# Review of a nanobody design series against a bacterial UBC core domain-containing protein

The target is a UBC core domain-containing protein from Bacteroidota, possibly one domain of a longer chain.

Target sequence: MSVAKSISLRKVNRELDACRDYAKKCGWLISDIDEPNQSFTVKMKSPIDNELFILKVVFEDYPEYPLILEFLDPDTGEEGTRKAYPNGRDSFFHKRNPPFICNPCSRKAYRTYSPKQGPHGDWSMTNWRDNPKTGSLTTICEILKVIYSRISNERYYNGGRME

Starting nanobody, the first working design: QVQLVESGGGLVQAGGSLRLSCAASGFTVSDRVSAWYRQAPGKEREWVAAIFSSNGKTRYADSVKGRFTISRDNAKNTVYLQMNSLKPEDTAVYYCNVLDTRRSLFAQQYWGQGTQVTVSA

Here is the predicted structure of the unmutated complex.
Amino acid sequence: MSVAKSISLRKVNRELDACRDYAKKCGWLISDIDEPNQSFTVKMKSPIDNELFILKVVFEDYPEYPLILEFLDPDTGEEGTRKAYPNGRDSFFHKRNPPFICNPCSRKAYRTYSPKQGPHGDWSMTNWRDNPKTGSLTTICEILKVIYSRISNERYYNGGRME
Amino acid sequence: QVQLVESGGGLVQAGGSLRLSCAASGFTVSDRVSAWYRQAPGKEREWVAAIFSSNGKTRYADSVKGRFTISRDNAKNTVYLQMNSLKPEDTAVYYCNVLDTRRSLFAQQYWGQGTQVTVSA
């Protein structure tokens, strides 16, 4: 099922507005929306080691489908390299090559979207918000908060970028 | 009550060394991330180094790599910054910082009062 671009855009704008105060407190830099490509970026720095991470968010068919979430290398701009991703302590920043965010909110975690790296054939993209594994990650604001927590807490963050 | 007290700053000639100390009270540094920041006159505060509690891993700003070493003495509840091969560009007020992430999504940050380091040519 596809979603009209204007509907997805309206939903994304509303959800980003809900994040405005939080983004200011945390020092996130959220780009203008690239409407033709249905995307935006968020720059976040780890408060632990000051490492810069650039998250690209593609919202095609959102909210009926999950997001495409990808990191960009801050030095080269290259998408999806290991050196673009946080060095996490668990599988949330999944250390396959190429890496991905491993949650039902992340289209790259689905085998139907990403047959070689998406491990979850048991998940349905059109039911992603009802998947128990989604947890609180049901809106862009909550997704950004959790991603930030995964670079801000040494329980989840091992410092620097993946190697 | 949480308190961080820095010491060990002073005037030193270029090429010299100083060791900064950050004595903590009211909490334990052994289970929290500790860091050093610095702020030169007219400039923004910049991160210098951090030490992880879980495995003692250290991270450094590029401008100090190979010259500065952060360490921790859990028995004394104290964090150190050993600064070698000092340059005039290292002149700043140095601040100890401790992050507590156990209670909120925000890392609760605790700061010391700062200690002045002046490196003369």

Structures and binding outcomes here are all computed; nothing has been measured. Residue numbers simply count along each chain as shown, not by an antibody numbering scheme.

1. The first variant carries S54T in CDR2 and T101Y and A107P in CDR3. In the starting nanobody, Ser54 hydrogen-bonds to the target's Arg89, Thr101 packs against the target's Asn153, and Ala107 only grazes Pro47 and Ser152. Binding with S54T, T101Y and A107P improves, by prediction, and the variant becomes the working design. Thr54 keeps Arg89 and adds hydrogen bonds and packing to Glu154. Tyr101 reaches the backbone of Ser152 as well as Asn153, and Pro107 now rests on Ser152. Larger side chains probably cover more of the target, though the three changes cannot be separated.

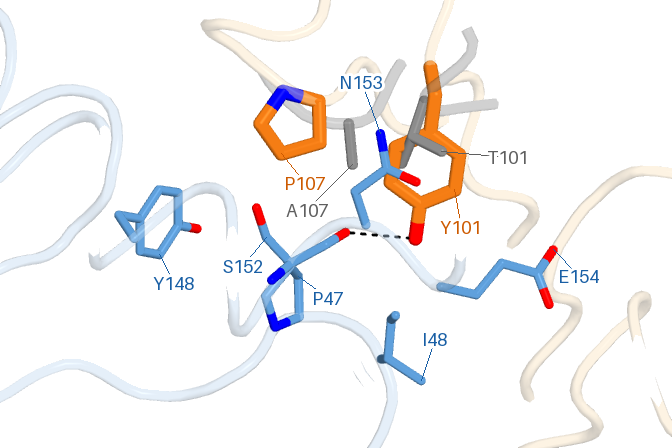
Close-up of T101Y and A107P, with the old side chains gray, the new ones orange and the target's Pro47, Ile48, Tyr148, Ser152, Asn153 and Glu154 blue. These views use one predicted model apiece and draw its polar contacts as dashes; the description keeps to bonds found in a majority of the models.

2. The next variant combines V33M in CDR1 with K57R in CDR2. Val33 packs on the target's Ile48 and Glu154, while the Lys57 side chain hydrogen-bonds to the backbone of Asn158. The variant is built from the working design. Toward the target, it is predicted to be much the weaker binder, so the working design stands. The model settles on no reliable placement, which leaves no new contacts to read. Both new side chains are bulkier than the old ones, so crowding is a possible cause, but an unproven one.

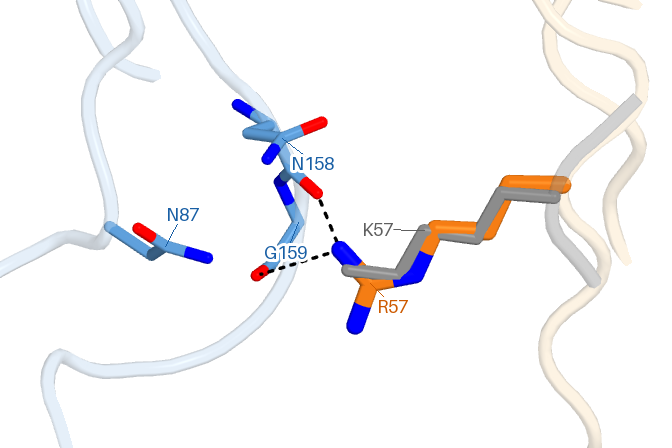
Close-up of K57R beside the target's Asn87, Asn158 and Gly159.

3. Here N55K in CDR2 joins P107R in CDR3. Asn55 hydrogen-bonds to the target's Asn158, and Pro107 packs on Ser152. The likely effect of N55K and P107R is that binding gets weaker, and neither change is kept. Lys55 finds no lasting partner. Arg107 does pack on Pro47 and hydrogen-bond to Tyr148, but nearby Thr54 loses its hydrogen bond to Arg89 and its contacts with Glu154. A positive Lys55 may be unwelcome close to the target's positive Arg89.

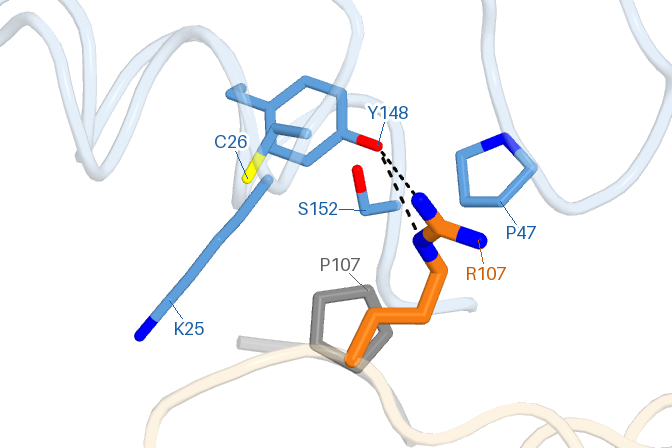
Close-up of P107R with the target's Lys25, Cys26, Pro47, Tyr148 and Ser152.

4. This variant has A50L and F52K in CDR2 and Y101L in CDR3. Ala50 lightly touches the target's Ile48. Phe52 spreads over Ile48, Glu154, Tyr157, Asn158 and Gly159, and Tyr101 packs on Ser152 and Asn153 with a hydrogen bond to the Ser152 backbone. Binding with A50L, F52K and Y101L worsens greatly in the prediction, and the working design is unchanged. No dependable arrangement emerges, so the new contacts are unknown. Losing the broad aromatic surface of Phe52 is one plausible cost among the three changes.

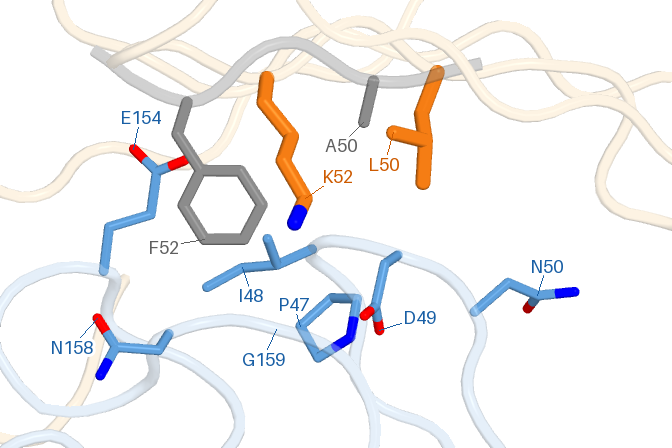
Close-up of F52K and A50L near the target's Pro47, Ile48, Asp49, Asn50, Glu154, Asn158 and Gly159.

5. The changes are S53Y and K57S in CDR2 and Y101Q in CDR3. Ser53 hydrogen-bonds to the target's Glu154 through both backbone and side chain, Lys57 holds the Asn158 backbone, and Tyr101 contacts Ser152 and Asn153. The variant is built from the working design. Toward the target, it is modelled as far the weaker binder, and it is dropped. Tyr53 keeps the backbone bond and packs on Glu154, Ser57 holds nothing steadily, and Gln101 contacts only Asn153. Phe52 also loses Tyr157, and Asn55 loses Asn158. Ser57 is probably too short to replace the long Lys57.

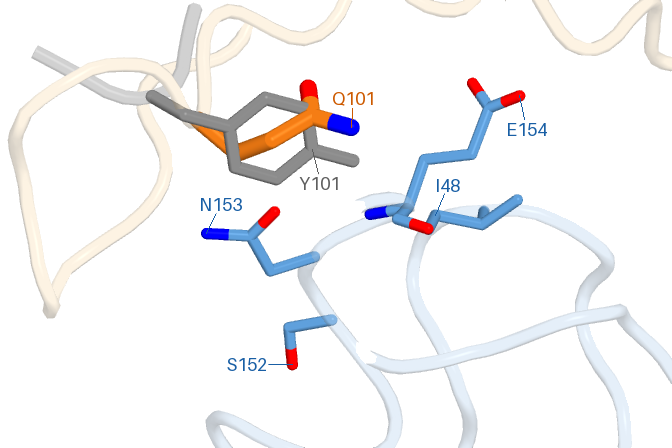
Close-up of Y101Q with the target's Ile48, Ser152, Asn153 and Glu154.

6. This variant brings together R32L in CDR1, S53E in CDR2 and Q109G in CDR3. Arg32 lightly touches the target's Glu154, Ser53 hydrogen-bonds to that same residue, and Gln109 brushes Pro47. The likely effect of R32L, S53E and Q109G is that binding gets much weaker, so the working design stays. The predicted position is too uncertain to list contacts. Glu53 would place a negative charge near the negative Glu154, and repulsion there is a reasonable suspicion.

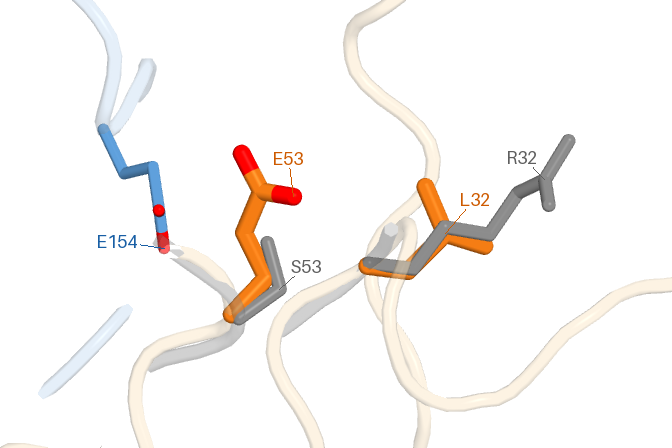
Close-up of S53E and R32L around the target's Glu154.

7. R59K in CDR2 comes with S104Y and L105I in CDR3. Arg59 packs on the target's Asp49 and forms salt bridges with Asp49 and Glu51; Ser104 and Leu105 have no steady contact. Binding with R59K, S104Y and L105I worsens, according to the model, and the working design remains. Lys59 still packs on Asp49 but makes neither salt bridge. Tyr104 gains nothing, and Ile105 only skims Tyr22 and Ser149. Phe52, Asn55 and Tyr101 each lose a contact too. Positive charge alone seems not to be enough at position 59.

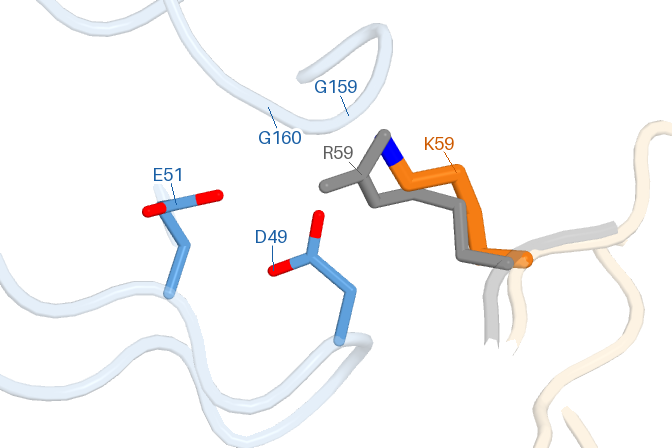
Close-up of R59K with the target's Asp49, Glu51, Gly159 and Gly160.

8. S53H and R59N in CDR2 are paired with L105F in CDR3. Ser53 hydrogen-bonds to the target's Glu154, Arg59 bridges Asp49 and Glu51, and Leu105 has no steady partner. The variant is built from the working design. Toward the target, it is expected to be by far the weaker binder, and none of it is carried forward. The model gives no trustworthy contacts. Asn59 is neutral, so it cannot offer the charge that Arg59 sets against two acidic residues, a likely part of the loss.

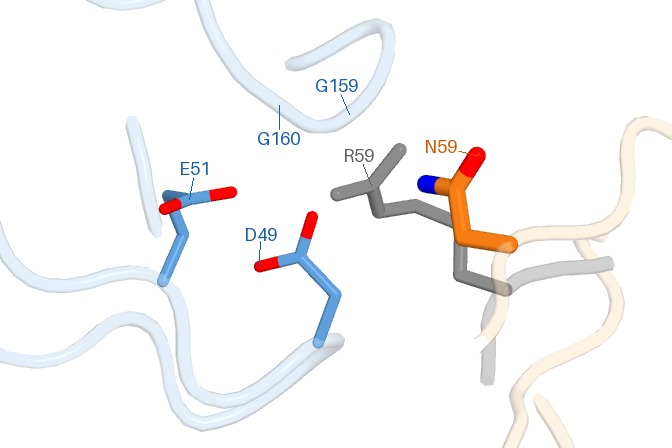
Close-up of R59N with the target's Asp49, Glu51, Gly159 and Gly160.

9. This variant has T54N in CDR2 and Y101H in CDR3. Thr54 hydrogen-bonds to the target's Arg89 and Glu154 and packs on Glu154; Tyr101 packs on Ser152 and Asn153 and hydrogen-bonds to the Ser152 backbone. The likely effect of T54N and Y101H is that binding gets neither clearly stronger nor weaker, and the working design is retained. Asn54 still hydrogen-bonds to both Arg89 and Glu154. His101 keeps its packing but loses the hydrogen bond. Asn is polar like Thr, which may be why position 54 keeps its partners.

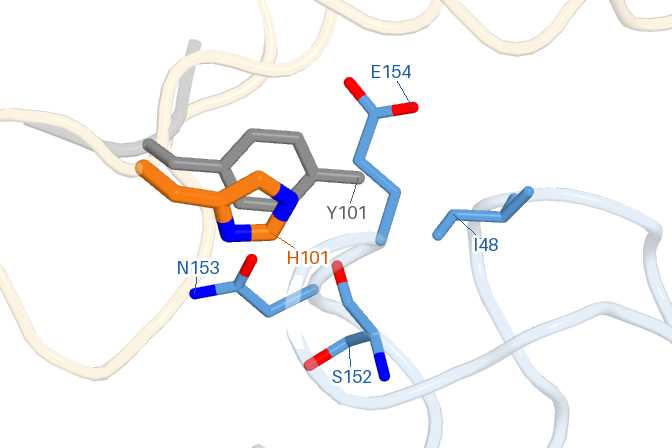
Close-up of Y101H with the target's Ile48, Ser152, Asn153 and Glu154.

10. The changes are F52L in CDR2 and Y101N and F106I in CDR3. Phe52 covers the target's Ile48, Glu154, Tyr157, Asn158 and Gly159, Tyr101 contacts Ser152 and Asn153, and Phe106 packs on Cys26. Binding with F52L, Y101N and F106I worsens greatly, by prediction, so the working design holds its place. The nanobody shifts on the target. Leu52 keeps only Ile48, Asn101 only Asn153, and Ile106 moves to Tyr22, Lys145 and Val146. New CDR3 contacts with Tyr156, Ser149 and Tyr148 do not make up for this. Replacing two aromatic rings with smaller side chains probably weakens the grip.

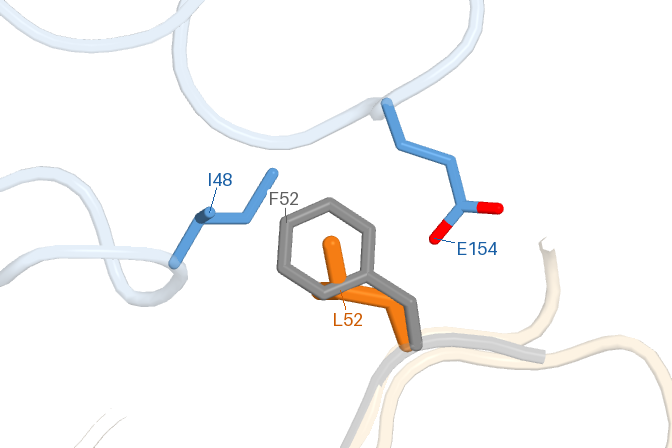
Close-up of F52L with the target's Ile48 and Glu154, the old binder laid onto the new pose.

11. T54G in CDR2 is combined with P107E in CDR3. Thr54 reaches the target's Arg89 and Glu154, and Pro107 packs on Ser152. The variant is built from the working design. Toward the target, it is computed to be much the weaker binder, and it is set aside. Gly54 keeps only its backbone hydrogen bond to Glu154, and Glu107 has no steady contact. Tyr101 gains packing on Glu154 but loses the Ser152 backbone, and Asn55 loses Asn158. Gly has no side chain with which to replace Thr54's contacts, which may explain part of the drop.

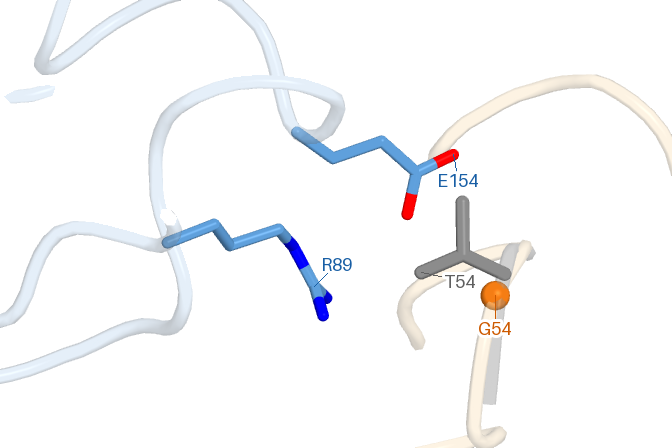
Close-up of T54G with the target's Arg89 and Glu154.

12. N55D in CDR2 joins L105N in CDR3. Asn55 hydrogen-bonds to the target's Asn158, while Leu105 has no steady contact. The likely effect of N55D and L105N is that binding gets stronger, and this variant becomes the working design. Asp55 gives up the hydrogen bond and lies lightly against Arg89 and Asn158. Asn105 hydrogen-bonds to Tyr22 through its backbone. A negative Asp55 near the positive Arg89 is a plausible source of some of the gain.

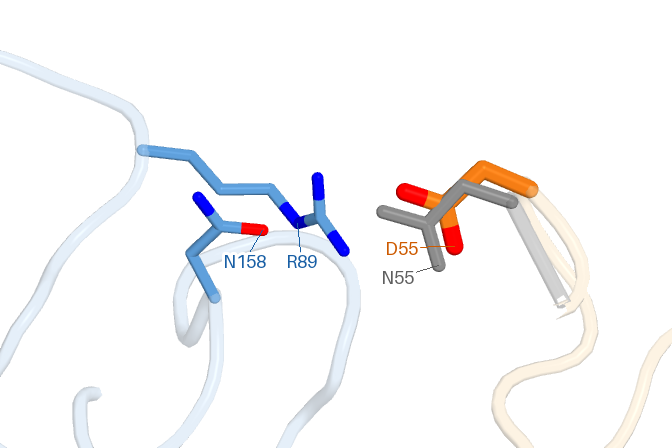
Close-up of N55D with the target's Arg89 and Asn158.

13. T54D in CDR2 is tried with P107E in CDR3. Thr54 hydrogen-bonds to the target's Arg89 and Glu154 and packs on Glu154; Pro107 packs on Pro47, Tyr148 and Ser152. Binding with T54D and P107E worsens greatly in the prediction, and the working design is kept. Asp54 retains only the backbone hydrogen bond to Glu154, and Glu107 merely grazes Pro47 and Ser152. A negative side chain at position 54 probably suits nearby Glu154 poorly.

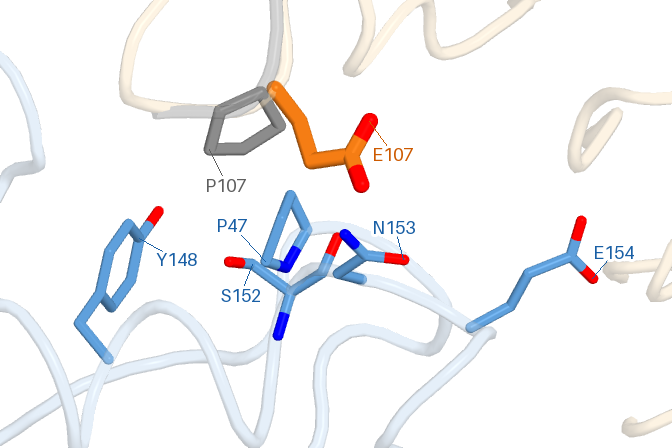
Close-up of P107E with the target's Pro47, Tyr148, Ser152, Asn153 and Glu154.

14. The changes are S53G in CDR2 and Y101V and F106Y in CDR3. Ser53 hydrogen-bonds to the target's Glu154 through backbone and side chain, Tyr101 packs on Ser152 and Asn153, and Phe106 packs on Tyr22 and Lys25. The variant is built from the working design. Toward the target, it is predicted to be the stronger binder, and it takes over as the working design. Gly53 keeps the backbone bond, Val101 keeps Asn153, and Tyr106 covers Tyr22, Lys25 and Cys26. Gln109 now packs on Pro47, but Phe52, Thr54 and Pro107 each lose a contact. Tyr106 stays aromatic, which fits its wider packing, yet the contacts do not fully explain the gain.

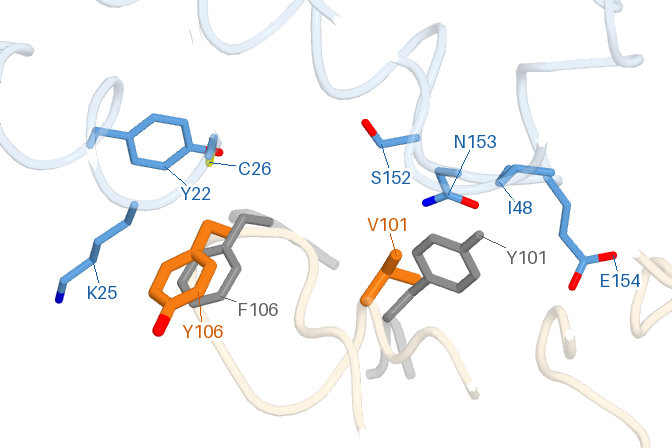
Close-up of F106Y and Y101V with the target's Tyr22, Lys25, Cys26, Ile48, Ser152, Asn153 and Glu154.

15. This variant holds T54D in CDR2 and V101L and Q109D in CDR3. Thr54 hydrogen-bonds to and packs on the target's Glu154, Val101 packs on Asn153, and Gln109 packs on Pro47. The likely effect of T54D, V101L and Q109D is that binding gets much weaker, and the working design is not replaced. Asp54 keeps its backbone bond and packing but sets like charge beside Glu154. Leu101 still packs on Asn153, Asp109 has no steady contact, and Pro107 loses Ser152. Charge repulsion at position 54 is the likeliest visible fault.

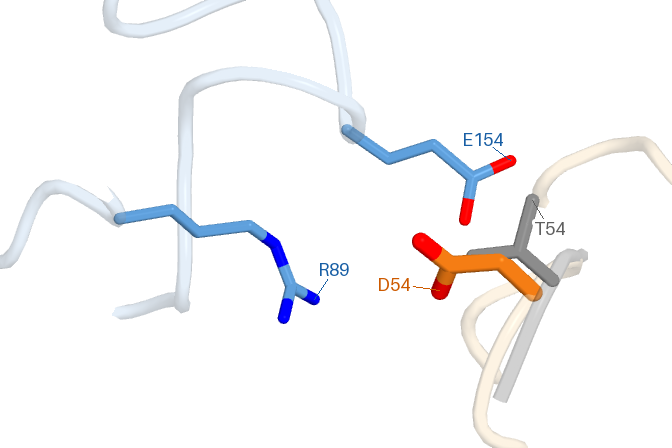
Close-up of T54D with the target's Arg89 and Glu154.

The best design overall is the variant from paragraph 14, predicted to bind far more strongly than the starting nanobody. It differs by S53G, S54T, N55D, T101V, L105N, F106Y and A107P.

Final sequence: QVQLVESGGGLVQAGGSLRLSCAASGFTVSDRVSAWYRQAPGKEREWVAAIFGTDGKTRYADSVKGRFTISRDNAKNTVYLQMNSLKPEDTAVYYCNVLDVRRSNYPQQYWGQGTQVTVSA

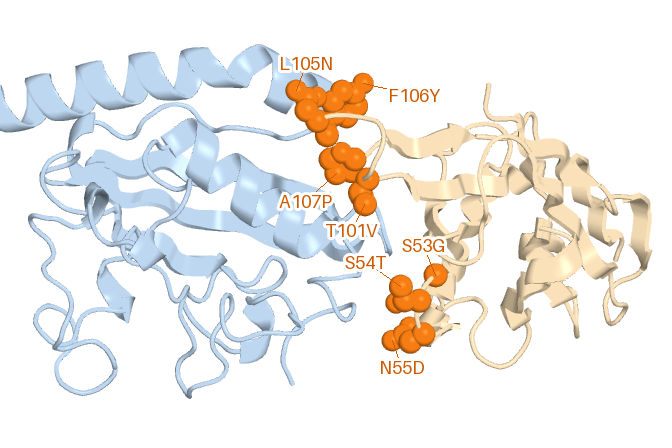
The whole final complex, with the target pale blue, the binder pale orange and the side chains that differ from the start shown as orange spheres.

What the predictions favor for this target is a CDR2 matched to its charges and a CDR3 that packs closely. Every variant changed at least two residues, so each lesson below is a leaning, not a proof.

In CDR2, position 59 favors Arg, facing the target's Asp49 and Glu51; Lys and Asn both appear in weaker variants. Position 52 favors the broad, aromatic Phe over Lys or Leu. Position 57 favors Lys, which holds Asn158, over Arg or Ser. Position 54 favors a small polar side chain: Thr serves well and Asn about equally, while Gly and Asp accompany large losses. Position 53 seems to need little beyond its backbone bond to Glu154, since Gly is accepted while Tyr, Glu and His appear only in much weaker variants. Position 55 favors Asp, which in the final model forms a salt bridge with Arg89, over Lys.

In CDR3, position 106 favors an aromatic residue, Tyr or Phe, against Tyr22 and Lys25. Position 107 favors the compact Pro over Arg or Glu. Position 101 is more forgiving, with Tyr, His and Val all found in good company. In CDR1, Val33 packs on Ile48 and Glu154 and is best left alone.

Above all, avoid adding negative charge at positions 53 and 54, beside Glu154, and avoid trading away the aromatic surface at 52 or the Arg at 59.